Mutating a nanobody against a Blastomonas ACT domain protein

The target was an ACT domain protein from Blastomonas, or possibly one domain of it: MSCENWRFEVEAMIDPQSLLRVLGYFAQRSVVPDALQMRVGDDKMTISLTVSDLARAHALIVAAKLEQIVLVQSVRLDELEQTERERAAA

The starting binder was a nanobody: QVQLQESGGGLVQPGGSLRLSCAASGRDFSILAASWFRQAPGKEREFVATADLIDGSTFYADSVQGRFTVSRDNAKNTVYLQMNSLKPEDTAVYYCAILAREGGLVLRVYWGQGTQVTVSS

This is the structural model for those sequences.
């Protein structure tokens, strides 16, 4: 099974629980994201997470579960090249 | 504009078999992975099976390992879940989810509407 690096882009309701619920899912799976950024916009929160070494079939499971969180409105994924991951870690 | 239609659900006796289908349609899309989830009344939607449609690898929840098989039609955008040796605890609405790129944009998850599977004597 091939493993890839991913960026998850989550749009969620502006709510004190939104970030906690998203991170709670990763904690339940014993996954620590490589990077996390959160910004509160005019009408939504954007939570961006980078995750290393995740098989494509498992990335689908993660995105699907994140979309089931009631406060989450959408999830998009980018498959990252190894060079981008190496640069971000430096 | 990617649309999914599940079919093949129904009522079956314990020990029986069903094959679920998930047909994807739309314009200018490509499917990279497909998964099946199920939701019983009063429970959270749970993972059942997943397949990488590029490298062909598959992964199953422990509760269905050895009984369920994910496959695809190479000529069509259709994914299947073969369910054998069905048990009453397999009773649920089954949902298909796909990871797809539409029009060369970022990847998104698309869901079907679900199909009911009932295992009862």

The site centered on a target helix running from R56 to Q68, together with strand residues W6 and V75 to E79. The nanobody's three binding loops (CDR1 to CDR3) and part of its framework covered the helix, while CDR3 also lay along the strand at target L77. Numbering is sequential along each chain and follows no antibody scheme.

All structures, and every gain or loss in binding, were computed and not checked by experiment. Each mutant was made from and compared with the best design so far, called the template.

The first mutation was R108P in CDR3, where the arginine lay against target R76 despite their shared positive charge. The mutant ranked far worse and could not be placed reliably on the target. Proline removed the like charge, but it also restricts the backbone, and may have distorted the neighboring hydrogen bond between binder L107 and target L77.

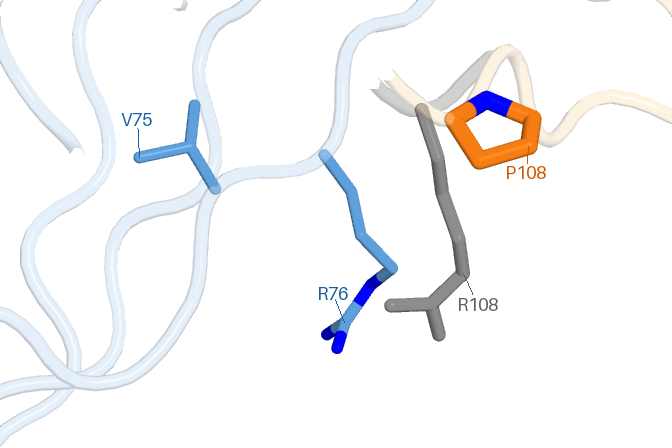
R108P is overlaid on the template's pose near target V75 and R76, with the old side chain gray, the new one orange and target residues blue. Only one of the repeated predictions is pictured each time, with dashes for its possible hydrogen bonds; a bond that most other predictions lack is treated as absent in the text.

I31E replaced a CDR1 isoleucine that had no consistent contact with the target. Predicted affinity rose, and the mutant became the template. The glutamate made no steady contact either. Elsewhere, binder F37 met target L60 and binder L99 met target W6, while binder T50 lost its hydrogen bond to target A57 and binder V109 left target L60. The benefit was probably indirect, perhaps because a charged side chain suited an exposed position.

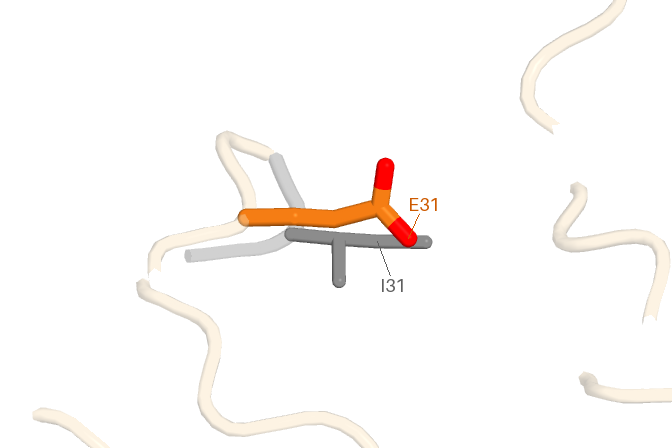
I31E is shown with no target residue near enough to draw.

A34R put an arginine in place of a CDR1 alanine that only grazed target L60. It came out far behind in the prediction, with no dependable binding pose. This position usually points into the nanobody's own core, where a long, charged side chain would be hard to accommodate.

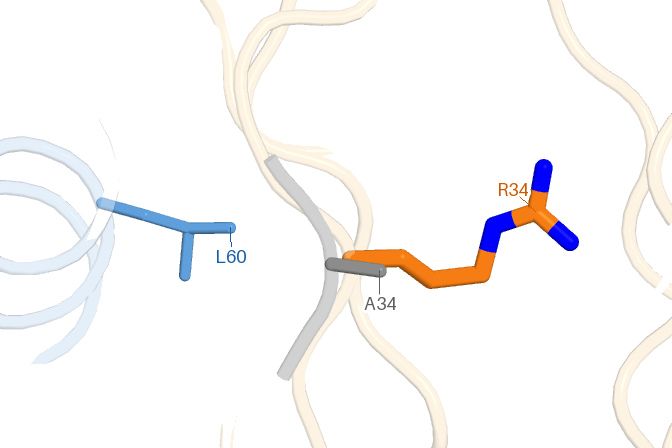
A34R is superimposed on the template's pose beside target L60.

L99R changed a CDR3 leucine that nestled among target W6, L60 and L77. The mutation was predicted to diminish binding greatly, and the arrangement of the complex became uncertain. Those target residues form a hydrophobic patch, which probably offered nothing to compensate for burying a charge.

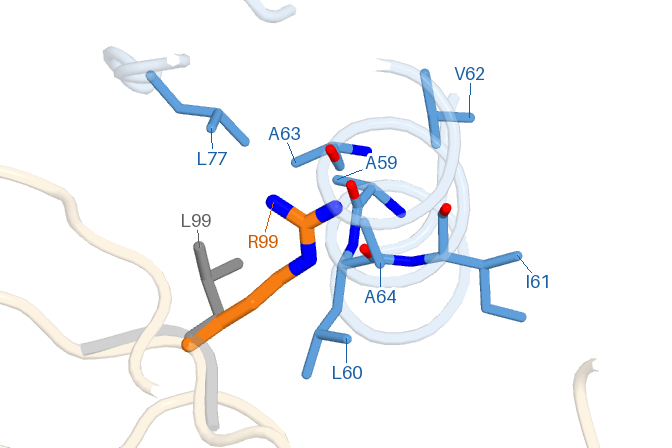
L99R is laid onto the template's pose among target residues including L60, A63 and L77.

L99Y gave the same position, facing target W6, L60 and L77, an aromatic ring. Predicted affinity fell steeply, and no trustworthy pose emerged. Tyrosine is uncharged, so the result suggested that size and shape mattered here as well.

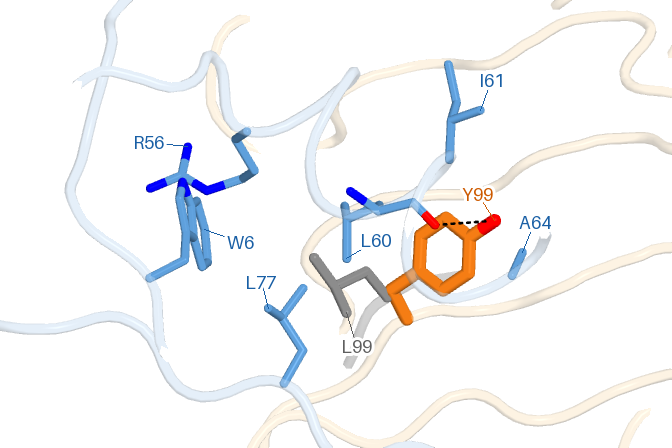
L99Y appears with nearby target residues, including W6, L60 and L77.

Further along CDR3, V109Y replaced a valine that rested on target A63. This mutant ranked far below the template and had no well-defined position on the target. The valine sat close to the helix, where there may have been too little room for a tyrosine ring.

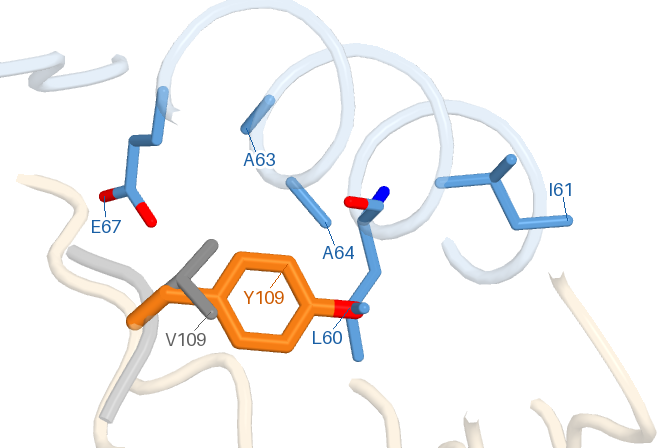
V109Y is overlaid on the template's pose near target residues including L60, A63 and E67.

L99M exchanged the leucine touching target W6, L60 and L77 for a flexible, unbranched side chain of similar size. The prediction put it far behind, without a reliable pose. Hydrophobic character alone was apparently not enough, and the branched shape of leucine may have helped to seat the loop.

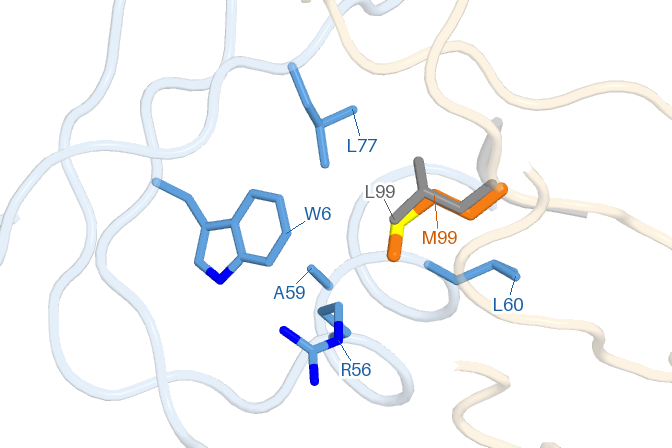
L99M is superimposed on the template's pose with target W6, R56, A59, L60 and L77.

In CDR2, D52Q altered an aspartate that lay against target R56 and formed a salt bridge with it. Predicted binding was about unchanged, so the template was kept. The glutamine hydrogen-bonded to the backbone of target R56 and A57 and leaned on A57, while binder A33 lost contact with target L60. The new hydrogen bonds may have roughly repaid the loss of the salt bridge.

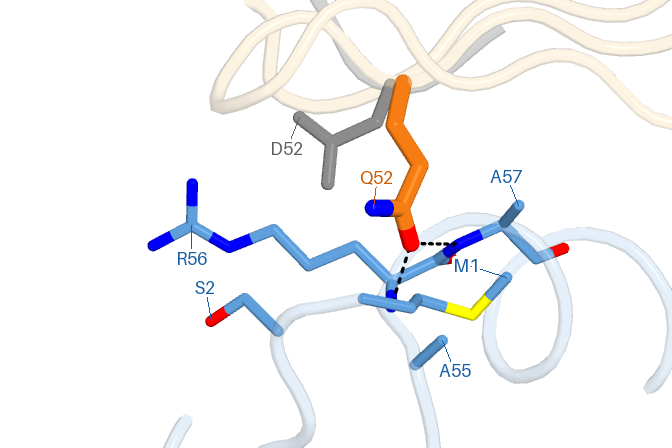
D52Q is shown with target M1, S2, A55, R56 and A57.

S35A removed the hydroxyl from a CDR1 serine that sat against target L60. This was predicted to boost binding, and it joined I31E in the template. The alanine kept the contact with target L60, although binder F37 lost its own. A methyl group probably suited the leucine surface better than a hydroxyl, which is costly to bury without a hydrogen-bond partner.

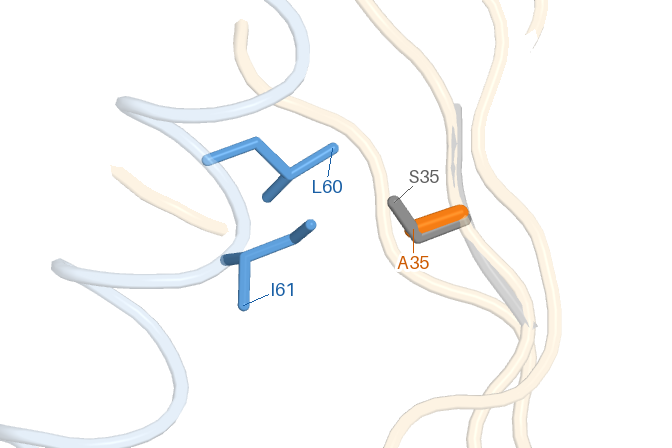
S35A appears beside target L60 and I61.

R101Y replaced a CDR3 arginine that only brushed target D78 and E79. The mutant ranked far worse. The tyrosine remained marginally in touch with target E79, while binder L99 lost target W6 and binder V109 lost target A63. The arginine may have supplied a longer-range attraction to the acidic residues or supported the loop's shape, since its slight contacts did not explain so large a drop.

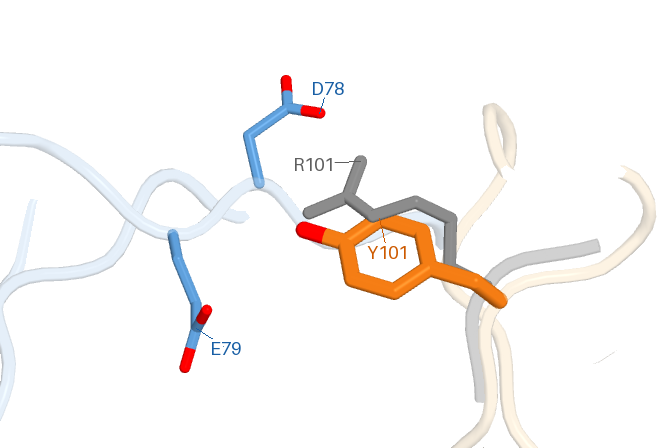
R101Y is shown near target D78 and E79.

S57N changed a CDR2 serine that contacted target M1. It came out about level with the template and was not adopted. The asparagine only skimmed target M1, which suggested that this contact at the end of the target chain contributed little.

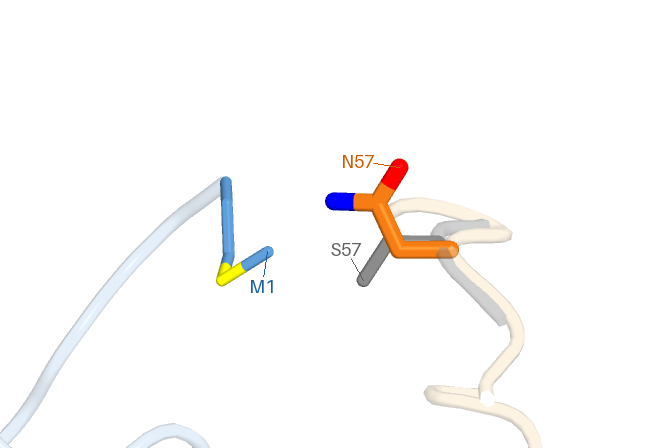
S57N appears next to target M1.

Also in CDR2, I54M replaced an isoleucine lying against target R56. Predicted affinity held roughly steady, and the isoleucine stayed. Methionine made the same contact, so either side chain could probably cover the nonpolar stem of that arginine.

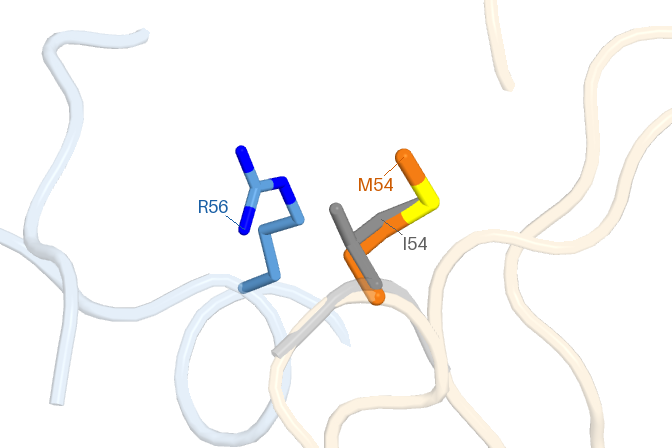
I54M is drawn with target R56.

L99I moved the branch point of the side chain that met target W6, L60 and L77 closer to the backbone. A large fall in predicted affinity followed. The isoleucine touched target A59 and L60 on the helix but no longer reached W6 or L77. Leucine seemed to have the particular shape needed to fit between the helix and the strands.

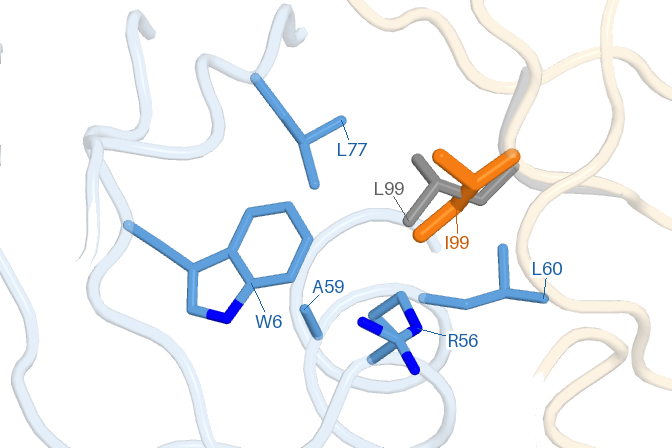
L99I is shown among target W6, R56, A59, L60 and L77.

V109T swapped a methyl group for a hydroxyl on a valine that, in the current template, touched both target L60 and A63. The mutant came out far behind in the prediction, and its placement was uncertain. Threonine has nearly the shape of valine, so the likely cost was a polar group against a nonpolar part of the helix.

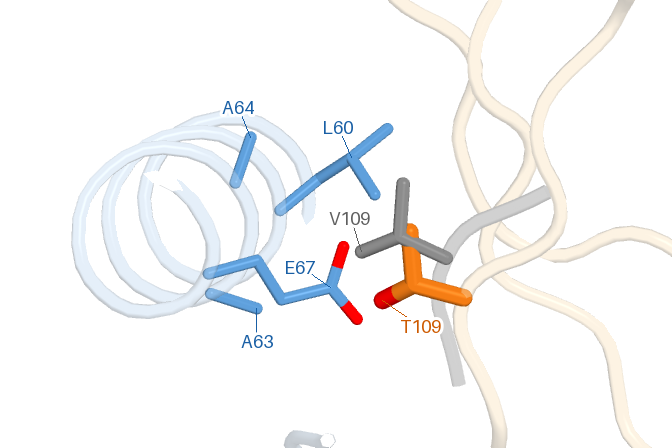
V109T appears with target L60, A63, A64 and E67.

V109Y was then tried on the template containing S35A, replacing the valine that contacted target L60 and A63. Once more it ranked far worse and gave no convincing pose. Together with the threonine result, this suggested that the position needed a side chain both compact and nonpolar.

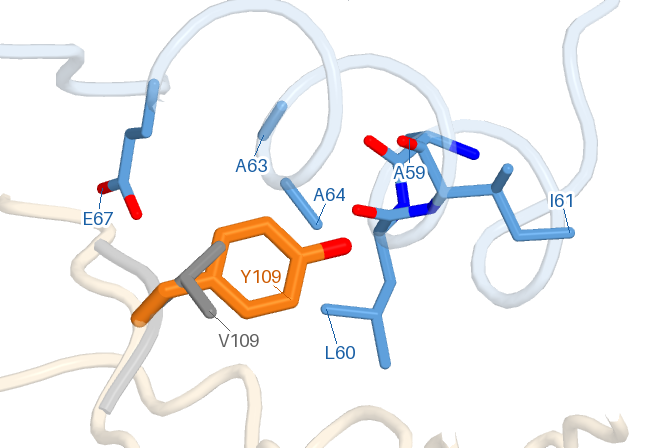
V109Y is laid onto the template's pose near target residues including L60, A63, A64 and E67.

A34S added a hydroxyl to the CDR1 alanine at the fringe of target L60. The ranking hardly moved, and the template kept its alanine. Serine had the same faint contact with the target. Set beside A34R, this implied that the position could accept some polarity in a small side chain.

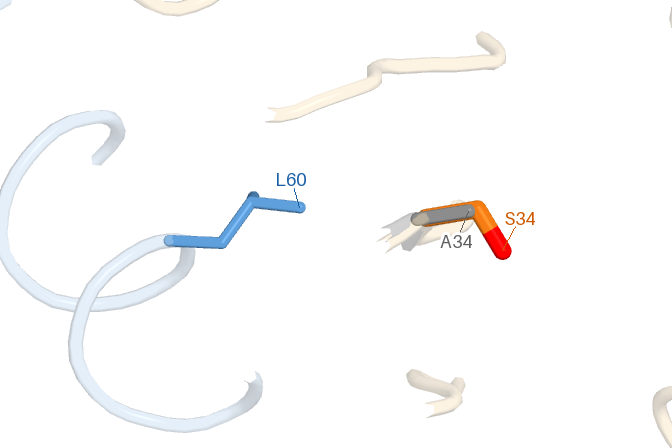
A34S is shown beside target L60.

L107F enlarged a CDR3 leucine that touched target W6 and L77 and made a backbone-to-backbone hydrogen bond with L77. The mutant came out ahead in the prediction and became the template, with I31E and S35A retained. Phenylalanine preserved the hydrogen bond but gave up the side-chain contacts. Binder E102 gained packing and a salt bridge with target R76, and target W6 now met binder L32 instead of binder L99. The improvement may therefore have come from a resettling of the loops more than from the ring's own contacts.

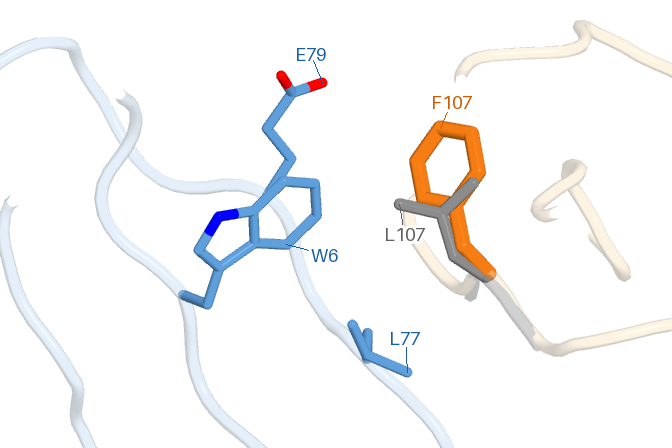
L107F is drawn with target W6, L77 and E79.

L99M was made on this new template, in which the leucine touched target L60 and L77. It ranked worse, though by less than it had before. The methionine reached target W6, R56 and A59 as well as L60 and L77. Wider contact evidently did not mean a better fit, perhaps because a flexible side chain costs more to hold in place.

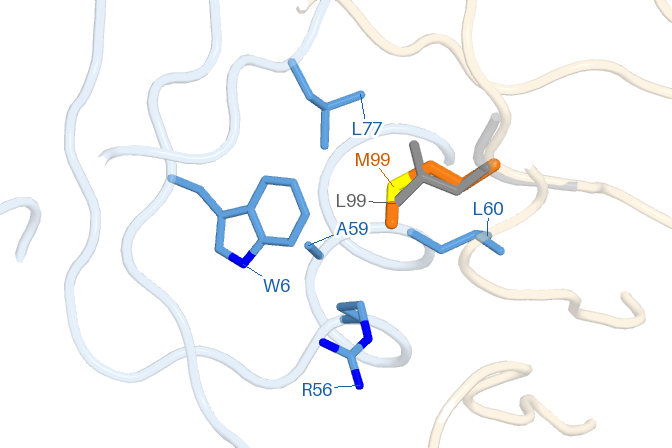
L99M appears among target W6, R56, A59, L60 and L77.

In CDR1, L32W replaced a leucine that lay against target W6 and R56. The mutation was predicted to diminish binding sharply. Tryptophan kept target R56 but lost W6, and binder E102 lost its packing and salt bridge with target R76. Binder R108 moved its charge away from target R76 and hydrogen-bonded to the backbone of target V75, while binder V109 gained contact with target L60. The bulky ring probably shifted CDR3 at a cost that these gains could not cover.

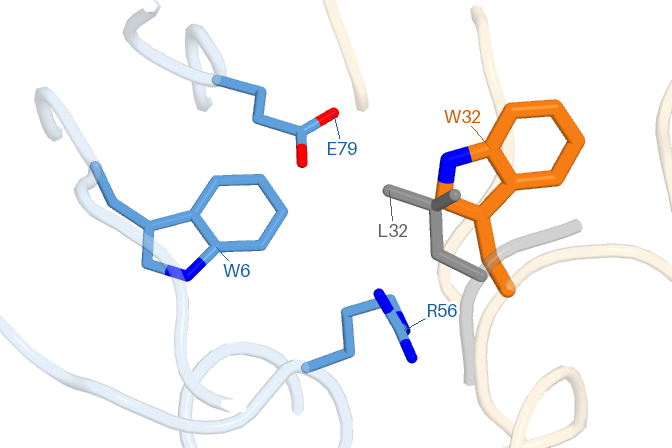
L32W is shown with target W6, R56 and E79.

The best design carried I31E, S35A and L107F, ranked far better than the starting nanobody, and had a confidently predicted interface: QVQLQESGGGLVQPGGSLRLSCAASGRDFSELAAAWFRQAPGKEREFVATADLIDGSTFYADSVQGRFTVSRDNAKNTVYLQMNSLKPEDTAVYYCAILAREGGLVFRVYWGQGTQVTVSS

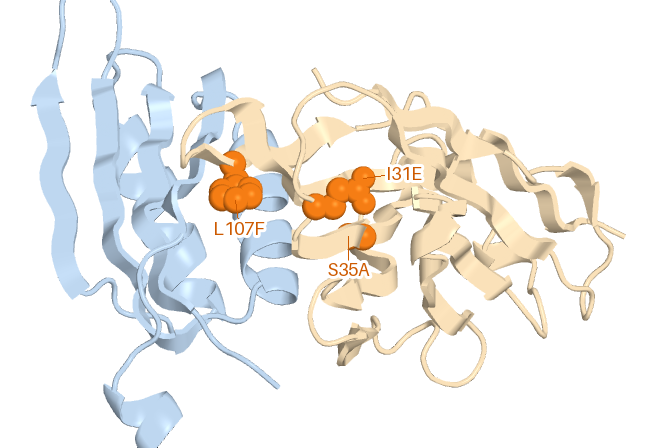
The whole final complex is shown with the target pale blue, the binder pale orange and the side chains changed by I31E, S35A and L107F as orange spheres.

Against this target, the predictions favored closely fitted nonpolar side chains over the helix around target L60. Binder A33, A35 and L99 covered that residue, while framework F47, F37 and W111 covered target I61 and A64, with W111 also hydrogen-bonding to target E67. Leucine outranked every replacement tried at binder position 99, where it bridged to target L77. Alanine was preferred to serine at position 35, a small residue to arginine at 34, and valine to threonine or tyrosine at 109, although that valine was not among the final design's steady contacts.

Along the target strands, the favored arrangement had binder F107 bonded through its backbone to target L77, binder E102 paired with target R76, and binder L32 against target W6. Binder D52 and D55 formed salt bridges with target R56, but CDR2 was more forgiving, tolerating glutamine at 52, methionine at 54 and asparagine at 57. Away from the contact surface, glutamate was favored over isoleucine at binder position 31.

The predictions argued against added bulk at binder positions 32, 34, 99 and 109, polar groups facing the hydrophobic patch, proline at 108 and tyrosine in place of R101. They also cautioned against judging by contacts alone, since a residue at the edge of the interface could matter greatly and one that touched more of the target could still rank worse.